# Shaping a nanobody against a Marsarchaeota transposase

An arginine on one of the helices, offering both a positive charge and a long flank to lean on, is the most distinctive residue of this site on a transposase from Candidatus Marsarchaeota. The binder was a 126-residue nanobody.

Target sequence (possibly one domain of the protein): MGVLETQLEVACKLYNTLLHAEQEEYEKNKHSMSRNEFRQLALDLRRRNPEFQALHSQVTQQVAERF

Starting nanobody: QVQLQESGGGLVMTGGSLRLSCAVSGRTFGVFYKAWFRQAPGKEREFVSGMFWGDGSTYSADSVKDRFTISRDKTKNTVYLQMNSLKPEDTAVYYCAAAMLIGPPGTSDPSYMDYWGQGTQVTVSS

Folding the sequences together gives this model.
Amino acid sequence: MGVLETQLEVACKLYNTLLHAEQEEYEKNKHSMSRNEFRQLALDLRRRNPEFQALHSQVTQQVAERF
Amino acid sequence: QVQLQESGGGLVMTGGSLRLSCAVSGRTFGVFYKAWFRQAPGKEREFVSGMFWGDGSTYSADSVKDRFTISRDKTKNTVYLQMNSLKPEDTAVYYCAAAMLIGPPGTSDPSYMDYWGQGTQVTVSS
Repeated sequence: MGVLETQLEVACKLYNTLLHAEQEEYEKNKHSMSRNEFRQLALDLRRRNPEFQALHSQVTQQVAERF
Repeated sequence: QVQLQESGGGLVMTGGSLRLSCAVSGRTFGVFYKAWFRQAPGKEREFVSGMFWGDGSTYSADSVKDRFTISRDKTKNTVYLQMNSLKPEDTAVYYCAAAMLIGPPGTSDPSYMDYWGQGTQVTVSS
């Protein structure tokens, strides 16, 4: 189950990255990011960062939707 | 839309110092990496120094690592480049860039940068 465990670890890292972005955006700009902004940020992070490319794009979007 | 505004460029004598600033504004969520690049006339844009916004990890090109220091002011969403012991070969347009990178690789590759400033001229004379 290395593939499943790797997917979970990467998904958790993506989630925490999105959480930090939300917290910083709210602290600096008092802006609560929308669901679409989270989704787009998650896909952009996957595109730019090879470590997140272990996730399928559908899983990436599902992580963003937990916000 | 992320806007990057460089300032602090100018003319300086060999051996002198300058501090460049890059103010980051607009939709800044997801901008985890900020970097300085430079381009001398007739040359390709080259990496100078970069910083991850979260943990503050920094990277610098070998040619400048003992003379240039990248730093930040998180409350102003501003990144700085302190340039000391300047040489004529440091003459270039210096660009601020930003990317959605959270780690290597790609930290020194211009094609990985998502946003660019307009640049500020640094001229080092003899």

All structures and binding outcomes here were computed, and none was checked by experiment. Numbering is sequential along each chain and follows no antibody scheme.

At the start, the binder's CDR1 residue F29 lay against target E25, M33 and E37, and its F32 against target T17, A21 and L45. CDR3 covered target D44, R48, N49 and F52. Each round mutated the best design so far, called the parent.

## 1. M100→L

This CDR3 mutation left predicted binding about the same, and the parent stayed. Methionine had rested on target D44, whereas leucine rested on L45 and R48. Both made a backbone hydrogen bond to target N49, which suggests that either hydrophobic side chain could support it.

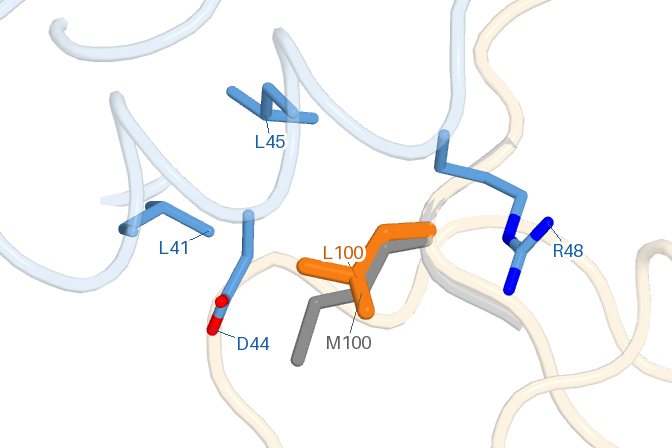
Binder M100→L near target D44, L45 and R48, with the old side chain gray, the new one orange and target residues blue. In every panel, a dashed line is a polar contact in that particular model; the text goes by what most predictions agree on, which may be fewer bonds.

## 2. G103→D/Y112→F/D114→G

These CDR3 mutations were predicted to impair binding and were dropped. In the parent, G103 grazed target N49, Y112 grazed target R48, and D114 formed a salt bridge with that arginine. The mutant could not be placed reliably. Losing the charge pair is a plausible cause, but the mutations were not separated.

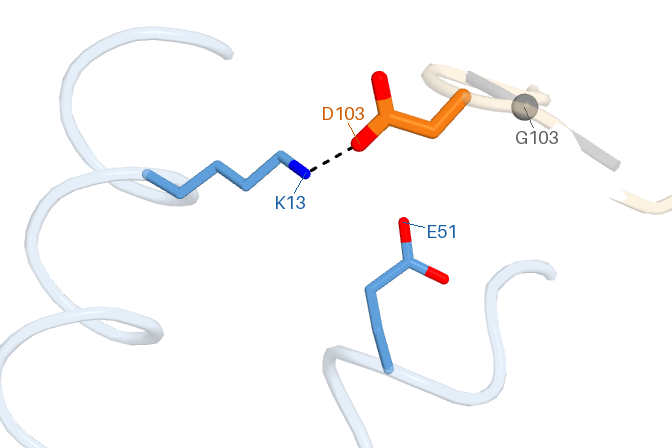
Binder G103→D near target K13 and E51.

## 3. Y112→A

Alanine at this CDR3 position made no appreciable predicted difference and was not kept. Tyrosine had only brushed target R48. Alanine hydrogen-bonded to it through the backbone, and binder M100 also settled against it. The ring appeared dispensable.

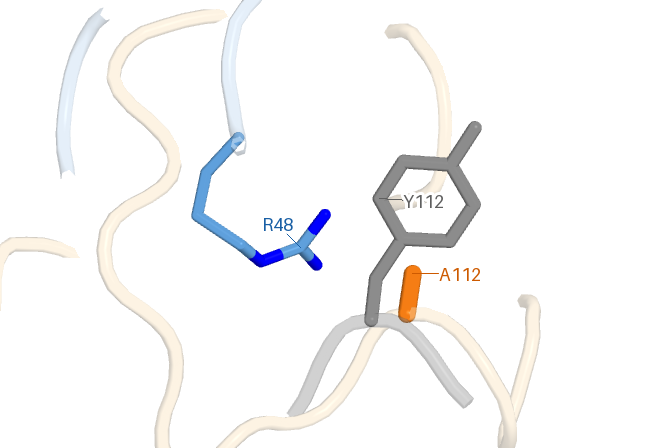
Binder Y112→A beside target R48.

## 4. I102→W

The calculation disfavored tryptophan here in CDR3, so isoleucine stayed. It had nestled against target N49 and F52, with a backbone hydrogen bond to N49. The mutant had no dependable pose to inspect, though the indole may simply have been too bulky.

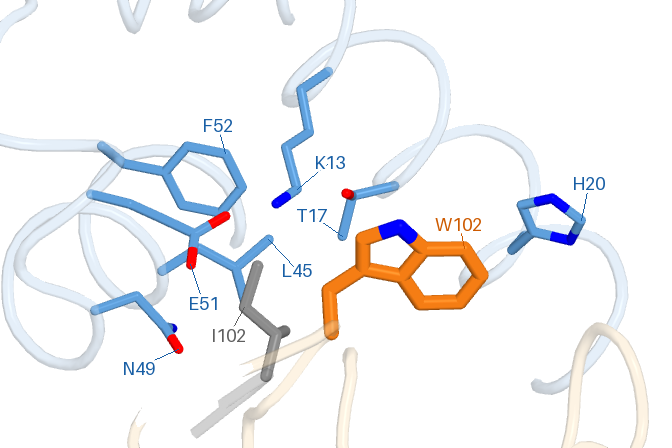
Binder I102→W among target K13, N49, E51 and F52.

## 5. F29→Y/G54→I/L101→R

This combination was predicted to improve binding and became the parent. In CDR1, tyrosine kept phenylalanine's contacts with target E25, M33 and E37 and added L41. In CDR2, isoleucine met target H20, where glycine had made no lasting contact.

In CDR3, arginine exchanged leucine's packing on target R48 for a hydrogen bond to its backbone, while binder M100 gained contact with R48. Broader coverage of the site probably helped, but no single mutation could be credited.

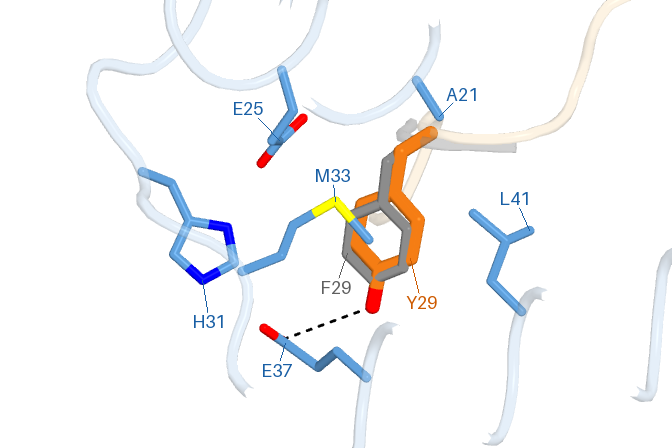
Binder F29→Y near target E25, M33, E37 and L41.

## 6. Y29→M/G30→F/I54→Y

A large predicted loss followed these CDR1 and CDR2 mutations, which were discarded. They replaced the ring lying across target E25, M33, E37 and L41, enlarged a glycine that skimmed target A21, L41 and L45, and put a bulkier residue at target H20. With no trustworthy pose, the cause remained open.

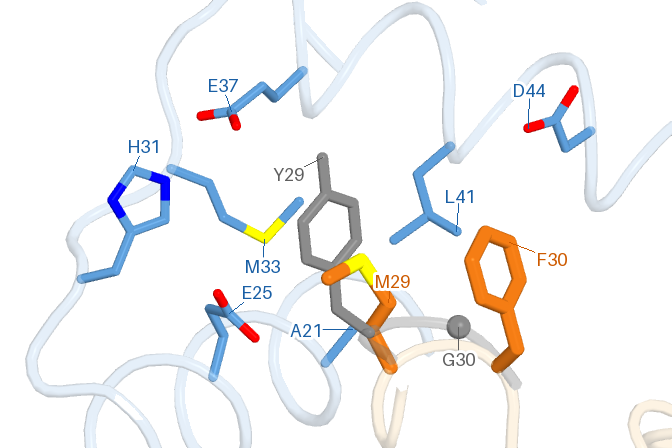
Binder Y29→M/G30→F near target A21, E25, M33, E37 and L41.

## 7. G30→L/F32→V/Y112→P

The predicted effect was strongly negative, and the parent stood. Its F32 had covered target T17, H20, A21 and L45, next to the lightly engaged G30, and its Y112 now made a backbone hydrogen bond to target R48. No convincing complex emerged for the mutant. Valine has less reach than phenylalanine and proline restricts the backbone, so either could have contributed, as could the new leucine.

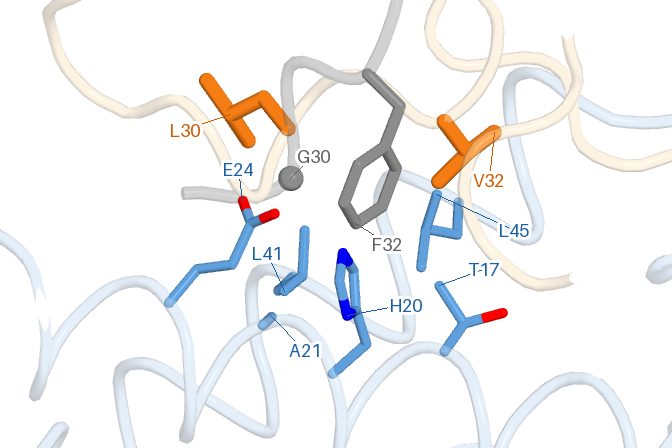
Binder G30→L/F32→V near target T17, H20, A21, L41 and L45.

## 8. Y29→I/Y112→F/D114→G

This mutant was predicted to bind far more weakly and was set aside. It removed both the CDR1 ring over target E25, M33, E37 and L41 and the CDR3 salt bridge to target R48, and its placement was uncertain. Y112→F/D114→G had also featured in round 2. Since position 112 had tolerated alanine, the aspartate was the likelier culprit of that pair.

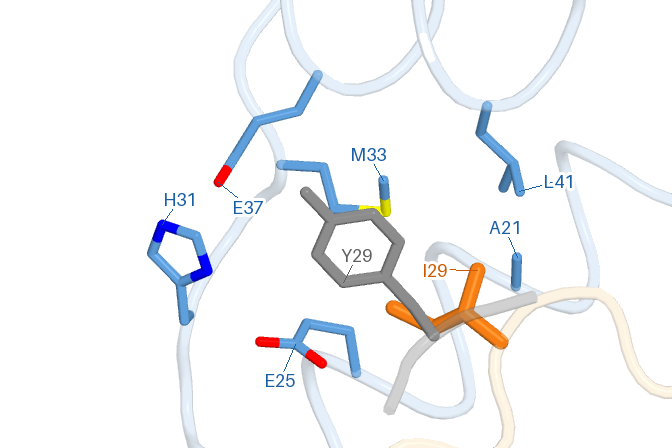
Binder Y29→I near target E25, M33, E37 and L41.

## 9. G30→Y

Tyrosine at this CDR1 position brought a predicted gain and was carried forward. Where glycine had hardly reached the target, it lay against L41 and D44 and hydrogen-bonded to D44. A ring with a hydroxyl plausibly suits a leucine next to a carboxylate.

Elsewhere, binder I54 gained target T17, while Y29 lost target L41 and I102 lost target E51. Phenylalanine and leucine at position 30 had appeared only with other mutations, so their results could not show whether the hydroxyl was essential.

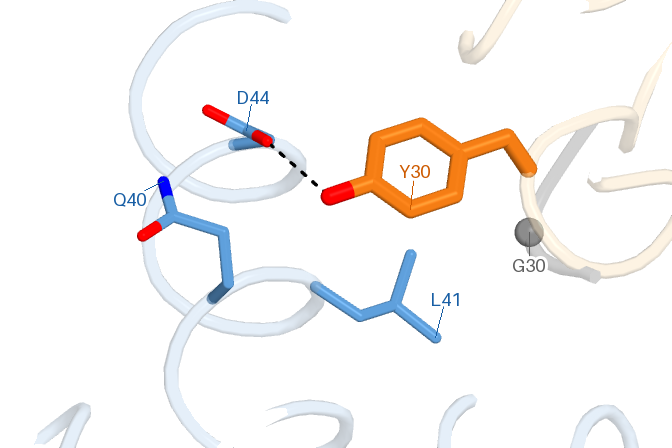
Binder G30→Y near target Q40, L41 and D44.

## 10. I102→V

Shortening this CDR3 side chain was about neutral in the calculation, and the parent was retained. Valine gave up isoleucine's contact with target K13 but kept the packing on F52 and the backbone hydrogen bond to N49. A small branched hydrophobe seemed sufficient.

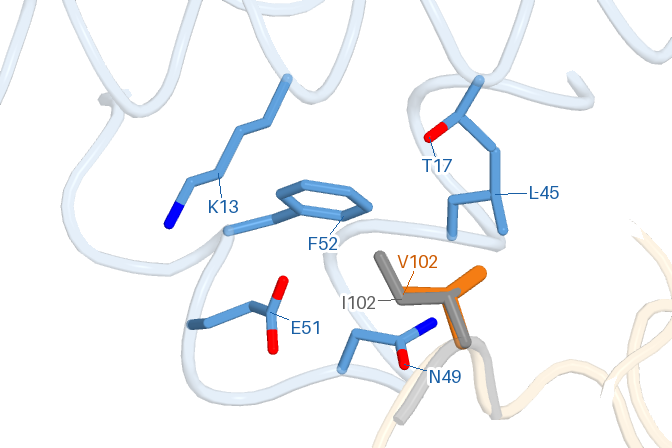
Binder I102→V near target K13, N49 and F52.

## 11. T28→Y/M100→H/I102→N

These mutations were predicted to impair binding severely and went no further. In the parent, CDR1 residue T28 had sat loosely by target E25, K28 and N29. In CDR3, M100 had covered target D44, L45 and R48, and I102 target K13 and F52. Making both hydrophobic residues more polar may have undermined the loop's grip, but the mutant gave no reliable pose to confirm it.

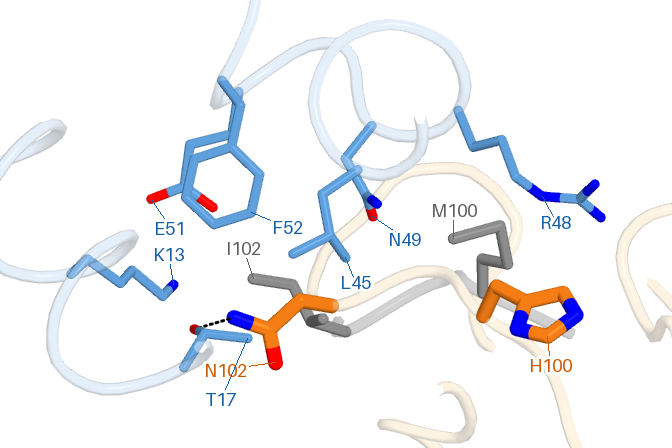
Binder M100→H/I102→N near target L45, R48, N49 and F52.

## 12. W53→N

This CDR2 mutation was favored by the calculation and gave the new parent. Tryptophan had hydrogen-bonded to target E24, whereas asparagine only grazed H20 and E24, so the local contacts did not explain the result.

Binder T28, however, gained a hydrogen bond to target N29, and Y29 gained packing on target H31 and E37, while framework N77 lost its hydrogen bond to target K28. Removing the large indole may have let CDR1 seat better.

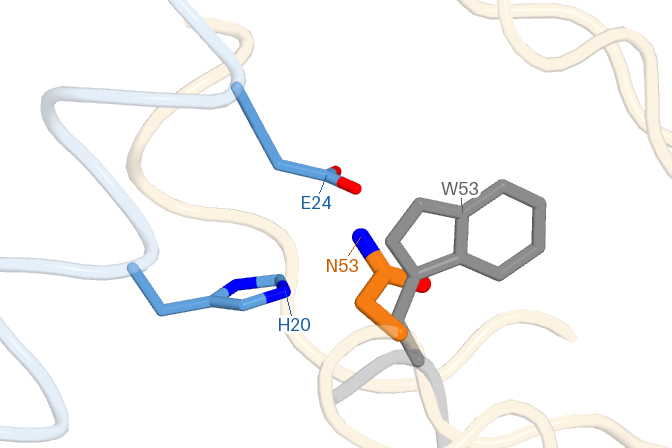
Binder W53→N beside target H20 and E24.

## 13. M100→L

Tried on the newer parent, leucine again left predicted binding essentially unchanged and was not adopted. It reproduced methionine's packing on target D44, L45 and R48 and the backbone hydrogen bond to N49. Binder R101 picked up a hydrogen bond to the target R48 backbone without evident benefit.

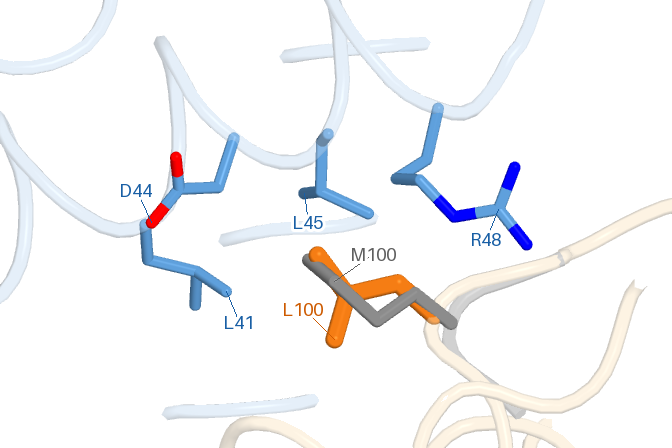
Binder M100→L near target D44, L45 and R48.

## 14. I102→N

On its own, this CDR3 mutation produced a predicted loss, and isoleucine was kept. The backbone hydrogen bond to target N49 survived, but packing on E51 and F52 disappeared, and a new contact between binder R101 and target N49 did not compensate. Together with the valine and tryptophan results, this pointed to a need for a compact hydrophobe against target F52.

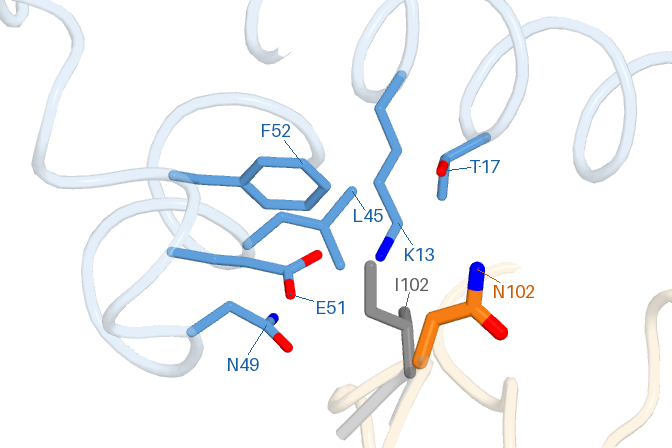
Binder I102→N near target N49, E51 and F52.

## 15. Y30→R

Arginine here in CDR1 was predicted to bind more weakly and was rejected. It formed a salt bridge with target D44 but lost tyrosine's packing on L41 and D44. Framework K76 and N77 also lost contacts with target K28. An exposed charge pair was apparently worth less than the ring's fit.

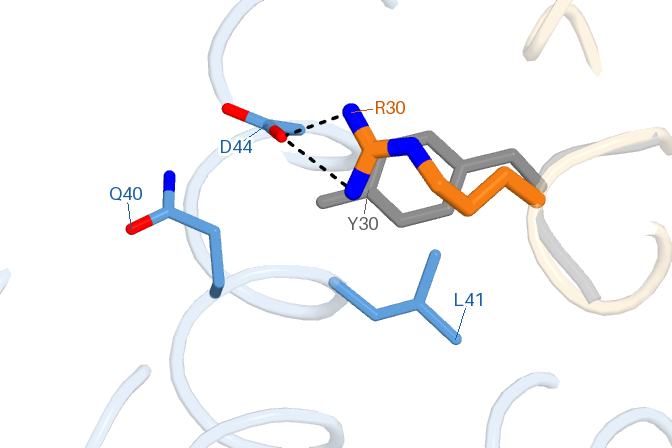
Binder Y30→R near target Q40, L41 and D44.

## 16. F32→L/N53→D/S111→G

The calculation strongly disfavored this set, leaving the parent in place. In CDR1, phenylalanine had pressed against target T17, A21, L41 and L45, but leucine made only glancing contacts. In CDR2, aspartate brushed target H20 and no longer touched the like-charged E24. In CDR3, glycine grazed target R48, where serine had made no steady contact.

Binder Y29 also lost target H31 and E37. Loosened CDR1 packing is a reasonable explanation, although no mutation was isolated.

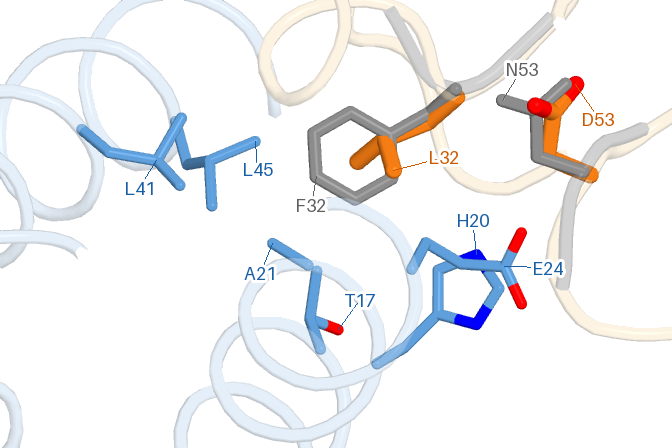
Binder F32→L/N53→D near target T17, H20, A21, E24 and L45.

## 17. Y30→N

The predicted effect of this CDR1 mutation was negative, so tyrosine remained. Asparagine scarcely reached target L41 and lost both the packing and the hydrogen bond at D44. Like arginine, it suggested that polarity alone could not replace tyrosine's fit.

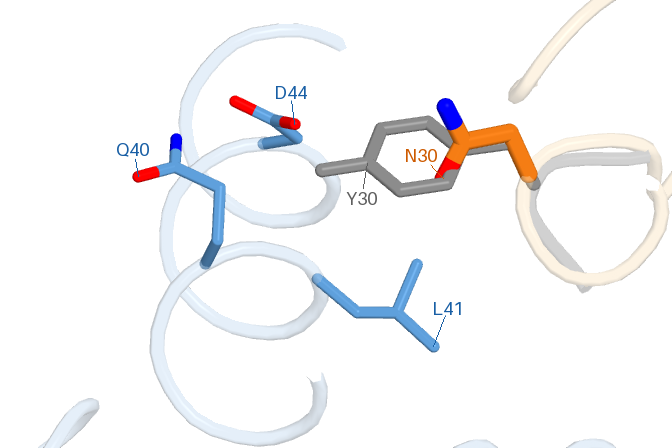
Binder Y30→N near target Q40, L41 and D44.

## The best design

The round 12 design, carrying F29→Y/G30→Y/W53→N/G54→I/L101→R, finished best. It was predicted to bind far more tightly than the starting nanobody, with a confidently modelled interface.

Final nanobody: QVQLQESGGGLVMTGGSLRLSCAVSGRTYYVFYKAWFRQAPGKEREFVSGMFNIDGSTYSADSVKDRFTISRDKTKNTVYLQMNSLKPEDTAVYYCAAAMRIGPPGTSDPSYMDYWGQGTQVTVSS

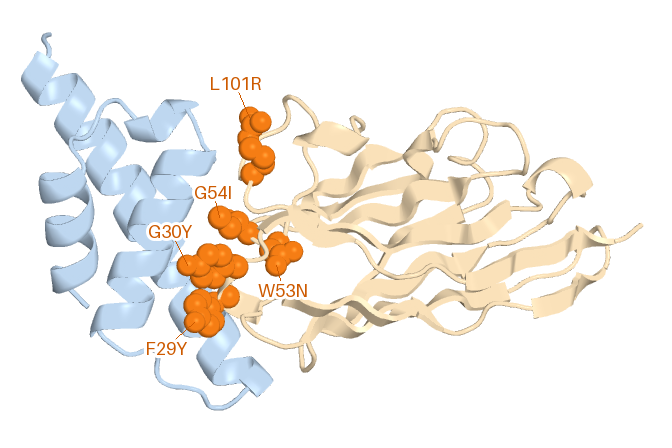
The final complex, with the target pale blue, the binder pale orange and side chains that differ from the start as orange spheres.

## What this target wants from a binder

The predictions favored an aromatic CDR1. The clearest case was binder Y30, which covered target L41 and hydrogen-bonded to D44, outperforming glycine, arginine and asparagine. Binder Y29 spanned target E25, H31, M33 and E37, and F32 covered T17, A21, L41 and L45. Replacing either ring with a nonaromatic residue fared badly, though always alongside other mutations.

In CDR2, the calculation preferred asparagine to tryptophan at 53. Isoleucine at 54, against target T17 and H20, arrived in a favored combination, as did CDR3's R101, which ended up hydrogen-bonded to target N49.

In CDR3, the predictions supported methionine or leucine at 100 and isoleucine or valine at 102, both positions making backbone hydrogen bonds to target N49. Binder D114 seemed worth keeping for its salt bridge to target R48, while position 112 did not appear to need its ring. Above all, the predictions argued against an oversized or polar residue at target F52, and against trading the packing over target L41 and D44 for a polar contact alone.